# Side-chain swaps in a nanobody against a Nostocales PIN domain

The target was a PIN domain-containing protein from Nostocales, possibly a single domain of it. Its binding site combined helical surfaces with a short stretch of strand and adjoining loops.

Target sequence: MRAVIADTGPLYAAVDVDDQYHERSQAELQRINTENLIILVPFPIYLETYNLLLYRLGTEQAISFARQCIGAVHFVNPSQERYIAAVEKAARFPDQRITLCDAVTAILSEEMKLPVWTYDYHFDLMLVQVWR

Starting nanobody (VHH): EVQLLESGGGEVQPGGSLRLSCAASGFTFSSLPMHWYRQAPGKQREWVSTISIYGDTFYAESVKGRFTISRDNAKNTLYLQMSSLRAEDTAVYYCARLKFLLTDQPVWGQGTLVTVKP

Modelled complex:
């Protein structure tokens, strides 16, 4: 499977024209299209991105994002076992504020052997392959 | 040049059926999700249906169970089979190539008119 696992950072930046990474995320989306890569979106990342867009940009932008995901991305719904493992993964980095969204995304990346599309250095700290 | 050309519209009685087609050129059709939208007179363009690159299909609640989206990647053609048509389905129907979250690349067809007579 030729795919990348999306994190909130790039997804949010692609929508918010004022985000410091907006231009970077747009260029990366063009590259994803050119290389015919699948975008895998973990449901926790989908929810986190929707909620952040809703809070910062409002309902119209958040709904537009959600509708665009339909048919364009491949959703992954982590099992309860994966969330339990995510807690243990986060616990191995007590000095870092690793969210469960990041930790479960790292678990998925390791299990599926796919790189994570992110701007968050925590994925490098967890020794997850970052798509660059 | 990216082009989308809709066809198959026309007049139909309530409860009737129509099949819309959209011929695509100028891009790799099989690598992108494809969409149908519609615009009734005096209203904003609204989403009708989407088909993913994997063939998964999605529908607006107002058309679910009555419309079927499909694609033929060998012919670069998108279809919308419409059944049990109602007066509120009267609109210009557009196919669209939209790239996920890319702000500067939507492409629309010219549209095809569907009229459901009272």
């Amino acid at each position: 499977m030729r795919a990348v696992i999306a994190d909130t950072g790039p997804l949010y930046a692609a929508v918010d024209v004022d985000d410091q990474y907006h231009e970077r995320s747009q260029a990366e989306l063009q590259r994803i299209n050119t290389e015919n890569l699948i975008i895998l979106v973990p449901f926790p990342i989908y929810l986190e991105t929707y909620n952040l867009l809703l809070y910062r940009l409002g309902t119209e932008q958040a709904i537009s994002f959600a509708r665009q995901c339909i048919g364009a991305v491949h959703f992954v719904n982590p099992s309860q076992e994966r969330y339990i493992a995510a807690v243990e993964k986060a616990a191995r980095f007590p000095d870092q504020r690793i969210t469960l969204c990041d930790a479960v995304t790292a678990i998925l990346s390791e299990e599926m052997k796919l790189p994570v599309w992110t701007y968050d250095y925590h994925f490098d700290l967890m020794l997850v392959q970052v798509w660059r | 040049e990216v082009q989308l050309l809709e066809s198959g519209g026309g007049e139909v009685q309530p409860g009737g059926s129509l099949r819309l087609s959209c011929a695509a050129s100028g891009f790799t059709f099989s690598s992108l999700p494809m969409h149908w939208y519609r615009q009734a007179p005096g209203k904003q363009r609204e989403w009708v249906s989407t088909i993913s690159i994997y063939g998964d299909t999605f529908y607006a609640e107002s058309v679910k169970g009555r419309f079927t989206i499909s694609r033929d990647n060998a012919k670069n053609t998108l279809y919308l089979q419409m059944s049990s048509l109602r007066a509120e389905d009267t609109a210009v129907y557009y196919c669209a190539r939209l790239k996920f979250l890319l702000t500067d690349q939507p492409v629309w067809g010219q549209g095809t008119l569907v009229t459901v007579k009272p």

Numbering is sequential along each chain and follows no antibody scheme. All structures and binding effects were computed and would need confirming by experiment.

Initially, CDR3 residues F100 and L101 lay against a largely hydrophobic target surface, with L102 and T103 beside target Q26. Binder P33, S52 and F58 covered the target's I70–A72 loop. Each mutant was made from, and compared with, the template, meaning the best design so far.

## L101G/T103P

The L101G/T103P mutant was predicted to bind more loosely than the template. Binder L101 had contacted target A14, V15, F65 and Q68, and T103 had hydrogen-bonded to target Q26. The mutant could not be placed reliably. Glycine removes a hydrophobic side chain and proline a backbone hydrogen-bond donor, so either swap may have contributed.

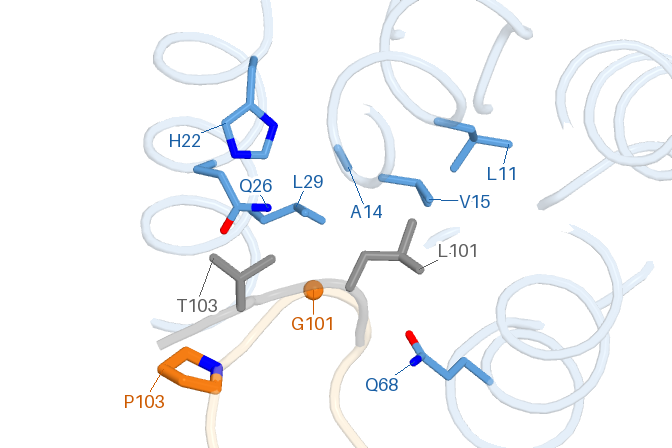
L101G/T103P near target A14, V15, Q26 and Q68, with old side chains gray, new ones orange and target residues blue. Throughout, dashed lines are the polar contacts of just the one model drawn; only those that persist from model to model count as bonds in the text.

## F58H/F100W

When F58H/F100W was introduced, predicted binding declined. Binder F58 had rested on target I70 and G71, while F100 sat among target L11, I39, Q68, C69, A72 and V73. No dependable pose emerged. Tryptophan may have been too bulky for that pocket, or histidine too polar for the loop.

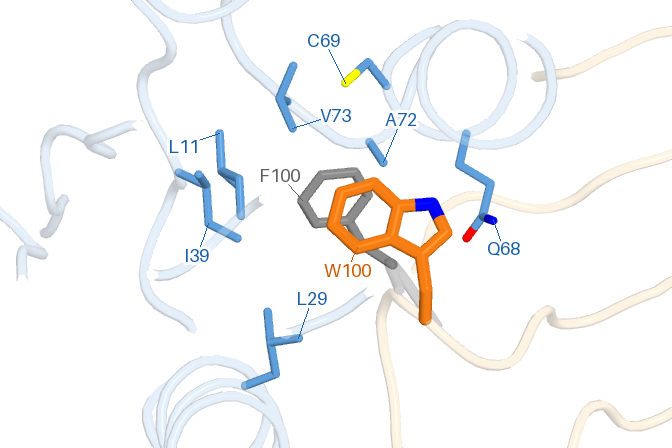
F100W, overlaid on the earlier pose, with target L11, I39, C69 and V73.

## T50S/Q105Y

Computed binding of T50S/Q105Y was weaker than the template's. Binder T50 had only grazed target I70 and G71, and Q105 had no lasting contact. The mutant's placement was uncertain, and these sparse contacts did not explain the loss.

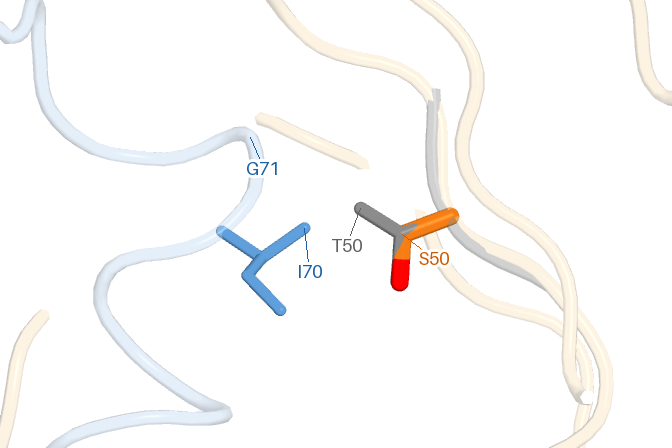
T50S, overlaid on the earlier pose, with target I70 and G71.

## F100Q/L102H

As for F100Q/L102H, the nanobody was expected to bind worse. Binder F100 had occupied the hydrophobic pocket, and L102 had lain along target Q26, L29 and Q30. Both swaps put polar groups where nonpolar ones had packed, a plausible cost, although no trustworthy pose was obtained.

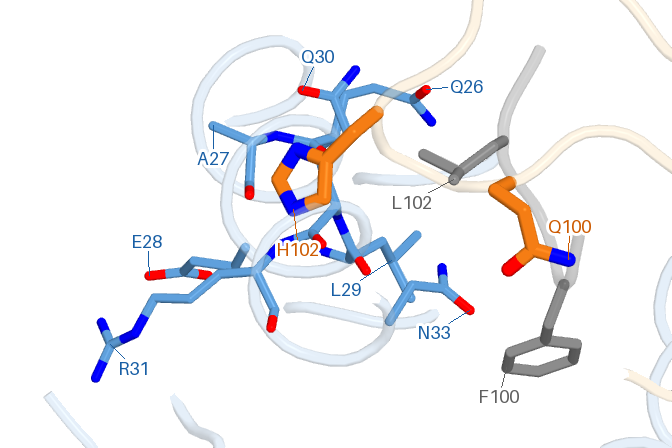
F100Q/L102H, overlaid on the earlier pose, with target Q26, L29, Q30 and N33.

## L101N/T103P

Set against the template, L101N/T103P was a weaker predicted binder. It too lacked a well-defined pose. Asparagine was probably a poor substitute for leucine against target A14, V15 and F65, but the accompanying proline again prevented assigning the loss to position 101.

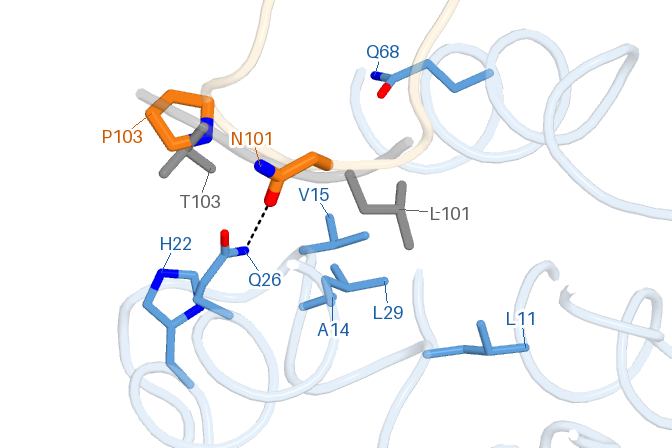
L101N/T103P with target A14, V15, Q26 and Q68.

## I53K/L98Y

The I53K/L98Y mutant was predicted to bind more tightly and became the template. Binder I53 had merely brushed target G71, whereas K53, with its long reach and terminal amine, hydrogen-bonded to target N36. Neither leucine nor tyrosine at binder position 98 made a persistent contact. The new bond offered a possible explanation, but the swaps were not tested separately.

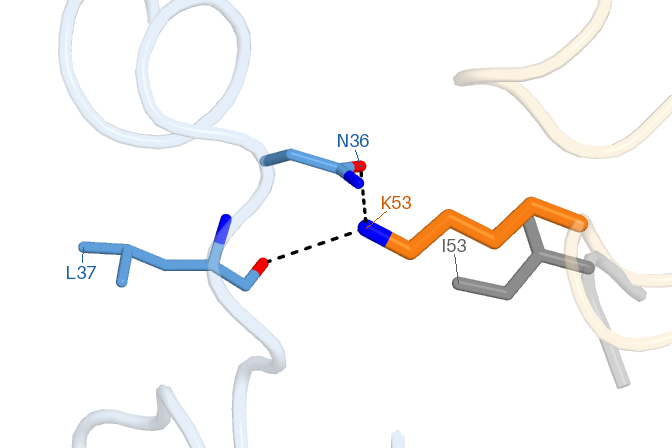
I53K with target N36 and L37.

## L32V/K99V

With L32V/K99V introduced, modelled binding declined. In CDR1, V32 lightly touched target N33, where L32 had made no stable contact. In CDR3, K99 had skimmed target N33 and Q68, while V99 packed against N33. The added contact did not account for the decline.

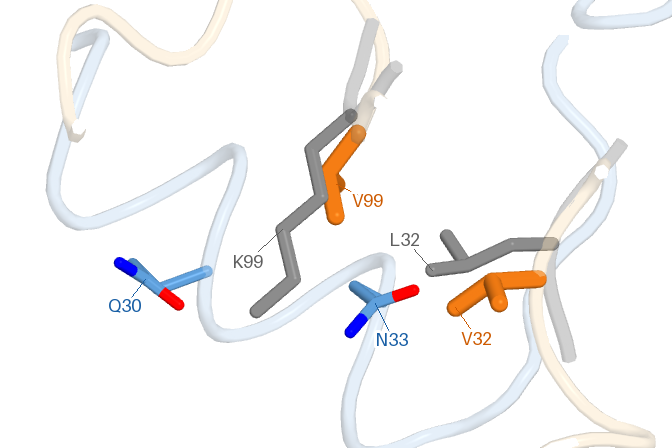
L32V/K99V with target Q30 and N33.

## Y54M/F100Y

Predicted binding of Y54M/F100Y was far weaker than the template's. Binder Y54 had been only marginally in contact with target N36 and I38, whereas F100 was surrounded by the pocket. No reliable pose was found. Burying a tyrosine hydroxyl there may have been costly, though a contribution from methionine could not be excluded.

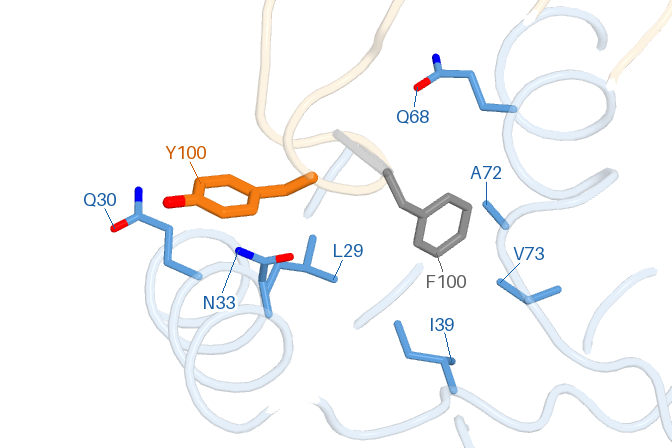
F100Y with target L29, I39, Q68, A72 and V73.

## Y54R

With Y54R, the nanobody was computed to bind better, and the swap was carried forward. This CDR2 position exchanged faint contacts with target N36 and I38 for a faint one with target H74. Arginine is flexible and well hydrated, which may suit an interface edge, but the contacts gave no clear reason for the gain.

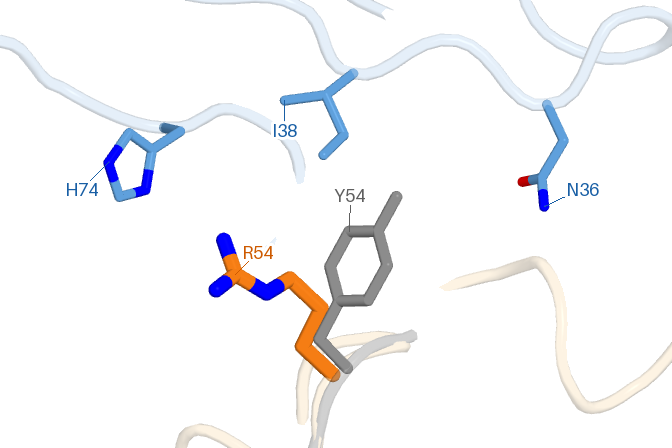
Y54R with target N36, I38 and H74.

## K53L/L101Q

Compared with the template, K53L/L101Q was a far weaker predicted binder. Binder L53 lost the hydrogen bond to target N36 and only grazed G71. Binder Q101 kept a backbone bond to target Q26, but lost that to Q68 and leucine's packing on L11, A14, V15, F65 and Q68.

The pose also shifted. Binder W47 and F58 left the target loop, H35 met target I70, and Y98 met target R67 and Q68. Losing polar and hydrophobic anchors together probably unsettled the interface.

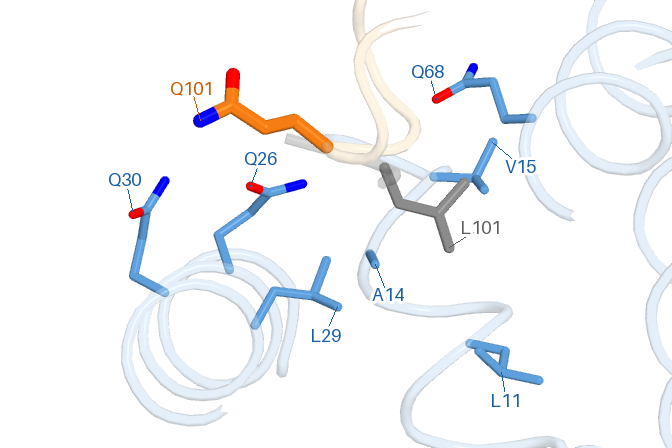
L101Q with target L11, A14, V15, Q26 and Q68.

## L102S/T103H

The L102S/T103H mutant was predicted to be about on par with the template, which was retained. Binder position 102 traded packing on target Q26, L29 and Q30 for a backbone hydrogen bond to Q68. Position 103 left target Q26 for V17, and binder W47 lost target I70. The new contacts may have offset those given up.

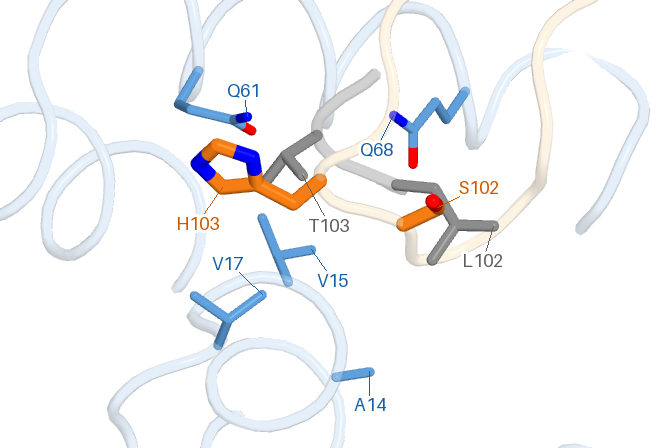
L102S/T103H with target V15, V17 and Q68, the old binder overlaid on the new pose.

## T103E/D104P

When T103E/D104P was introduced, predicted binding improved greatly, and this mutant became the template. Binder T103 had packed against target Q26 and formed a backbone bond to it, whereas E103 only brushed target Q68. Binder P104 lightly touched target S64, where D104 had no steady partner.

New packing appeared elsewhere: binder Y37 on target R67, Y98 on target Q68, and F100 on target L29. Proline restricts the backbone, so the pair may have shaped CDR3 to seat its neighbours better. Neither swap could be credited alone.

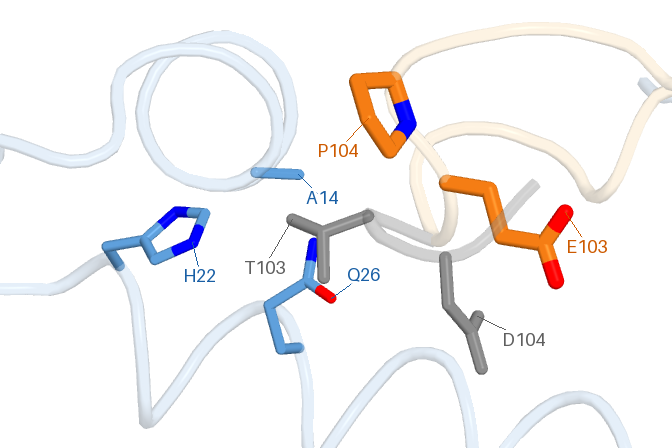
T103E/D104P with target A14, H22 and Q26.

## P33I/R54Y

Modelled binding of P33I/R54Y was far weaker than the template's. Binder I33 retained proline's contacts with target G71 and A72. Binder R54, which by now packed on target I38, gave way to a tyrosine that scarcely reached N36. The loss agreed with the earlier preference for arginine, although a branched side chain at position 33 may also have fitted the loop poorly.

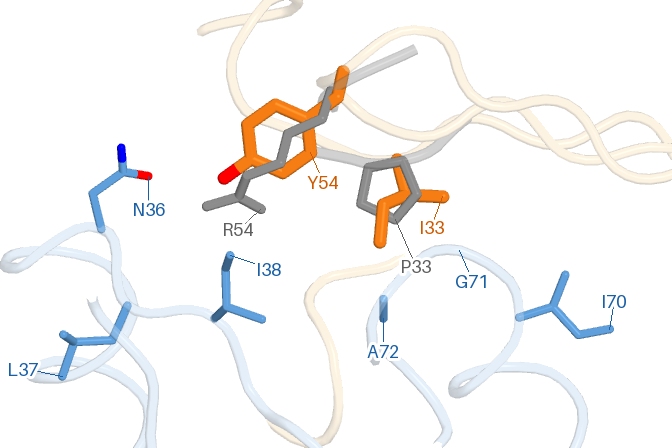
P33I/R54Y with target N36, I38, G71 and A72.

## L102V

As for L102V, the nanobody was expected to bind worse. Binder L102 had packed along target Q26, L29 and Q30, while V102 hardly reached Q26. Valine preserved the hydrophobic character but was apparently too short to lie along this helix.

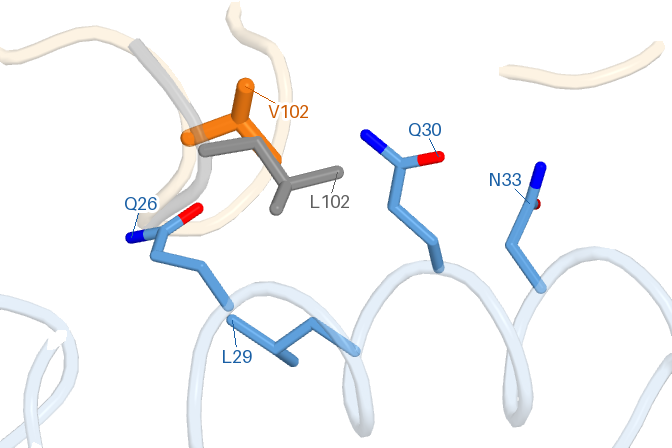
L102V with target Q26, L29, Q30 and N33.

## K53F

The K53F mutant, set against the template, was a weaker predicted binder. Phenylalanine gave up the hydrogen bond to target N36 for a glancing contact with G71. Binder Y37 and R54 also lost their packing on target R67 and I38, respectively. This single swap suggested that position 53 benefited from a polar donor.

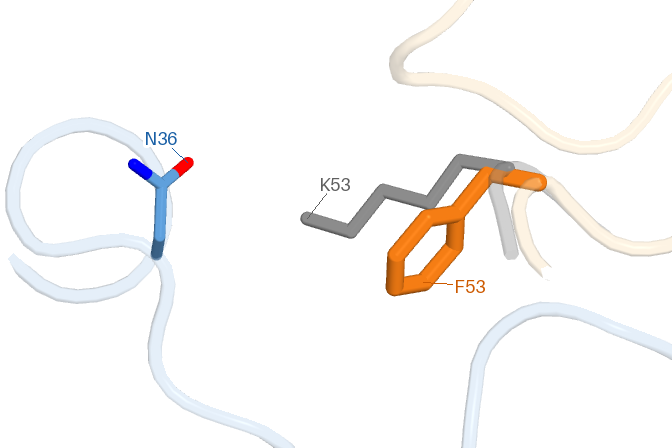
K53F with target N36.

## L101Y

The L101Y mutant was predicted to bind far more loosely than the template. Tyrosine kept the packing on target A14, V15 and F65 and the backbone bonds to Q26 and Q68. It added packing on target Q68 and hydrogen bonds to S64, Q68 and the F65 backbone. However, it lost target L11, and binder L102 no longer packed on target Q26. The added bonds seemingly could not compensate for the loss of leucine's fit.

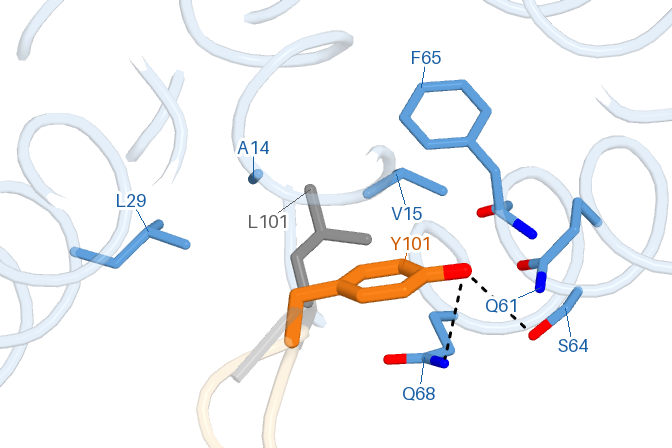
L101Y with target A14, V15, S64, F65 and Q68.

## I53K/Y54R/L98Y/T103E/D104P

The best design overall combined I53K/L98Y, Y54R and T103E/D104P. It had a confidently modelled interface and was predicted to bind far better than the starting nanobody.

Final sequence: EVQLLESGGGEVQPGGSLRLSCAASGFTFSSLPMHWYRQAPGKQREWVSTISKRGDTFYAESVKGRFTISRDNAKNTLYLQMSSLRAEDTAVYYCARYKFLLEPQPVWGQGTLVTVKP

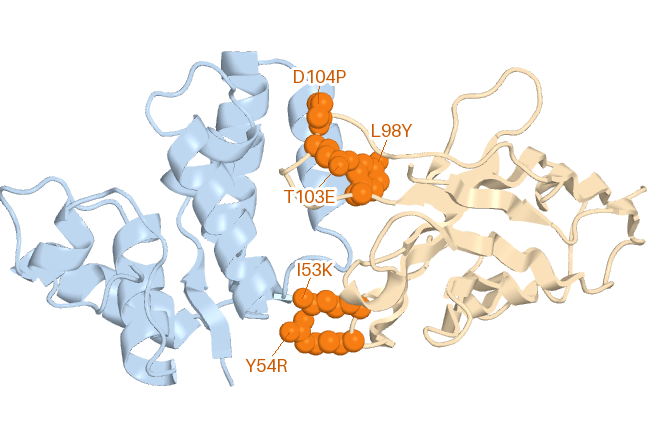
The final complex, with the target pale blue, the binder pale orange and side chains that differ from the start as orange spheres.

## What the predictions favored

The predictions favored a hydrophobic CDR3 core: phenylalanine at binder position 100 in the pocket around target L11, I39 and V73, and leucine at 101 against target A14, V15 and F65. Leucine at 102 suited the target's Q26–Q30 helix better than valine, although serine was tolerated alongside T103H. Glutamate and proline were favored as a pair at 103 and 104 despite making little direct contact.

In CDR2, the preference was for long polar side chains, with K53 bonding to target N36 and R54 against target I38. Binder P33, W47, T50, S52 and F58 covered the target's I70–A72 loop, while Y37 and Y98 met target R67 and Q68, though none of these was tested alone.

The predictions argued against tyrosine at binder position 101 and hydrophobic residues at 53. Every mutant replacing F100, or making L101 smaller or more polar, also fared worse, although apart from L101Y each carried a second swap.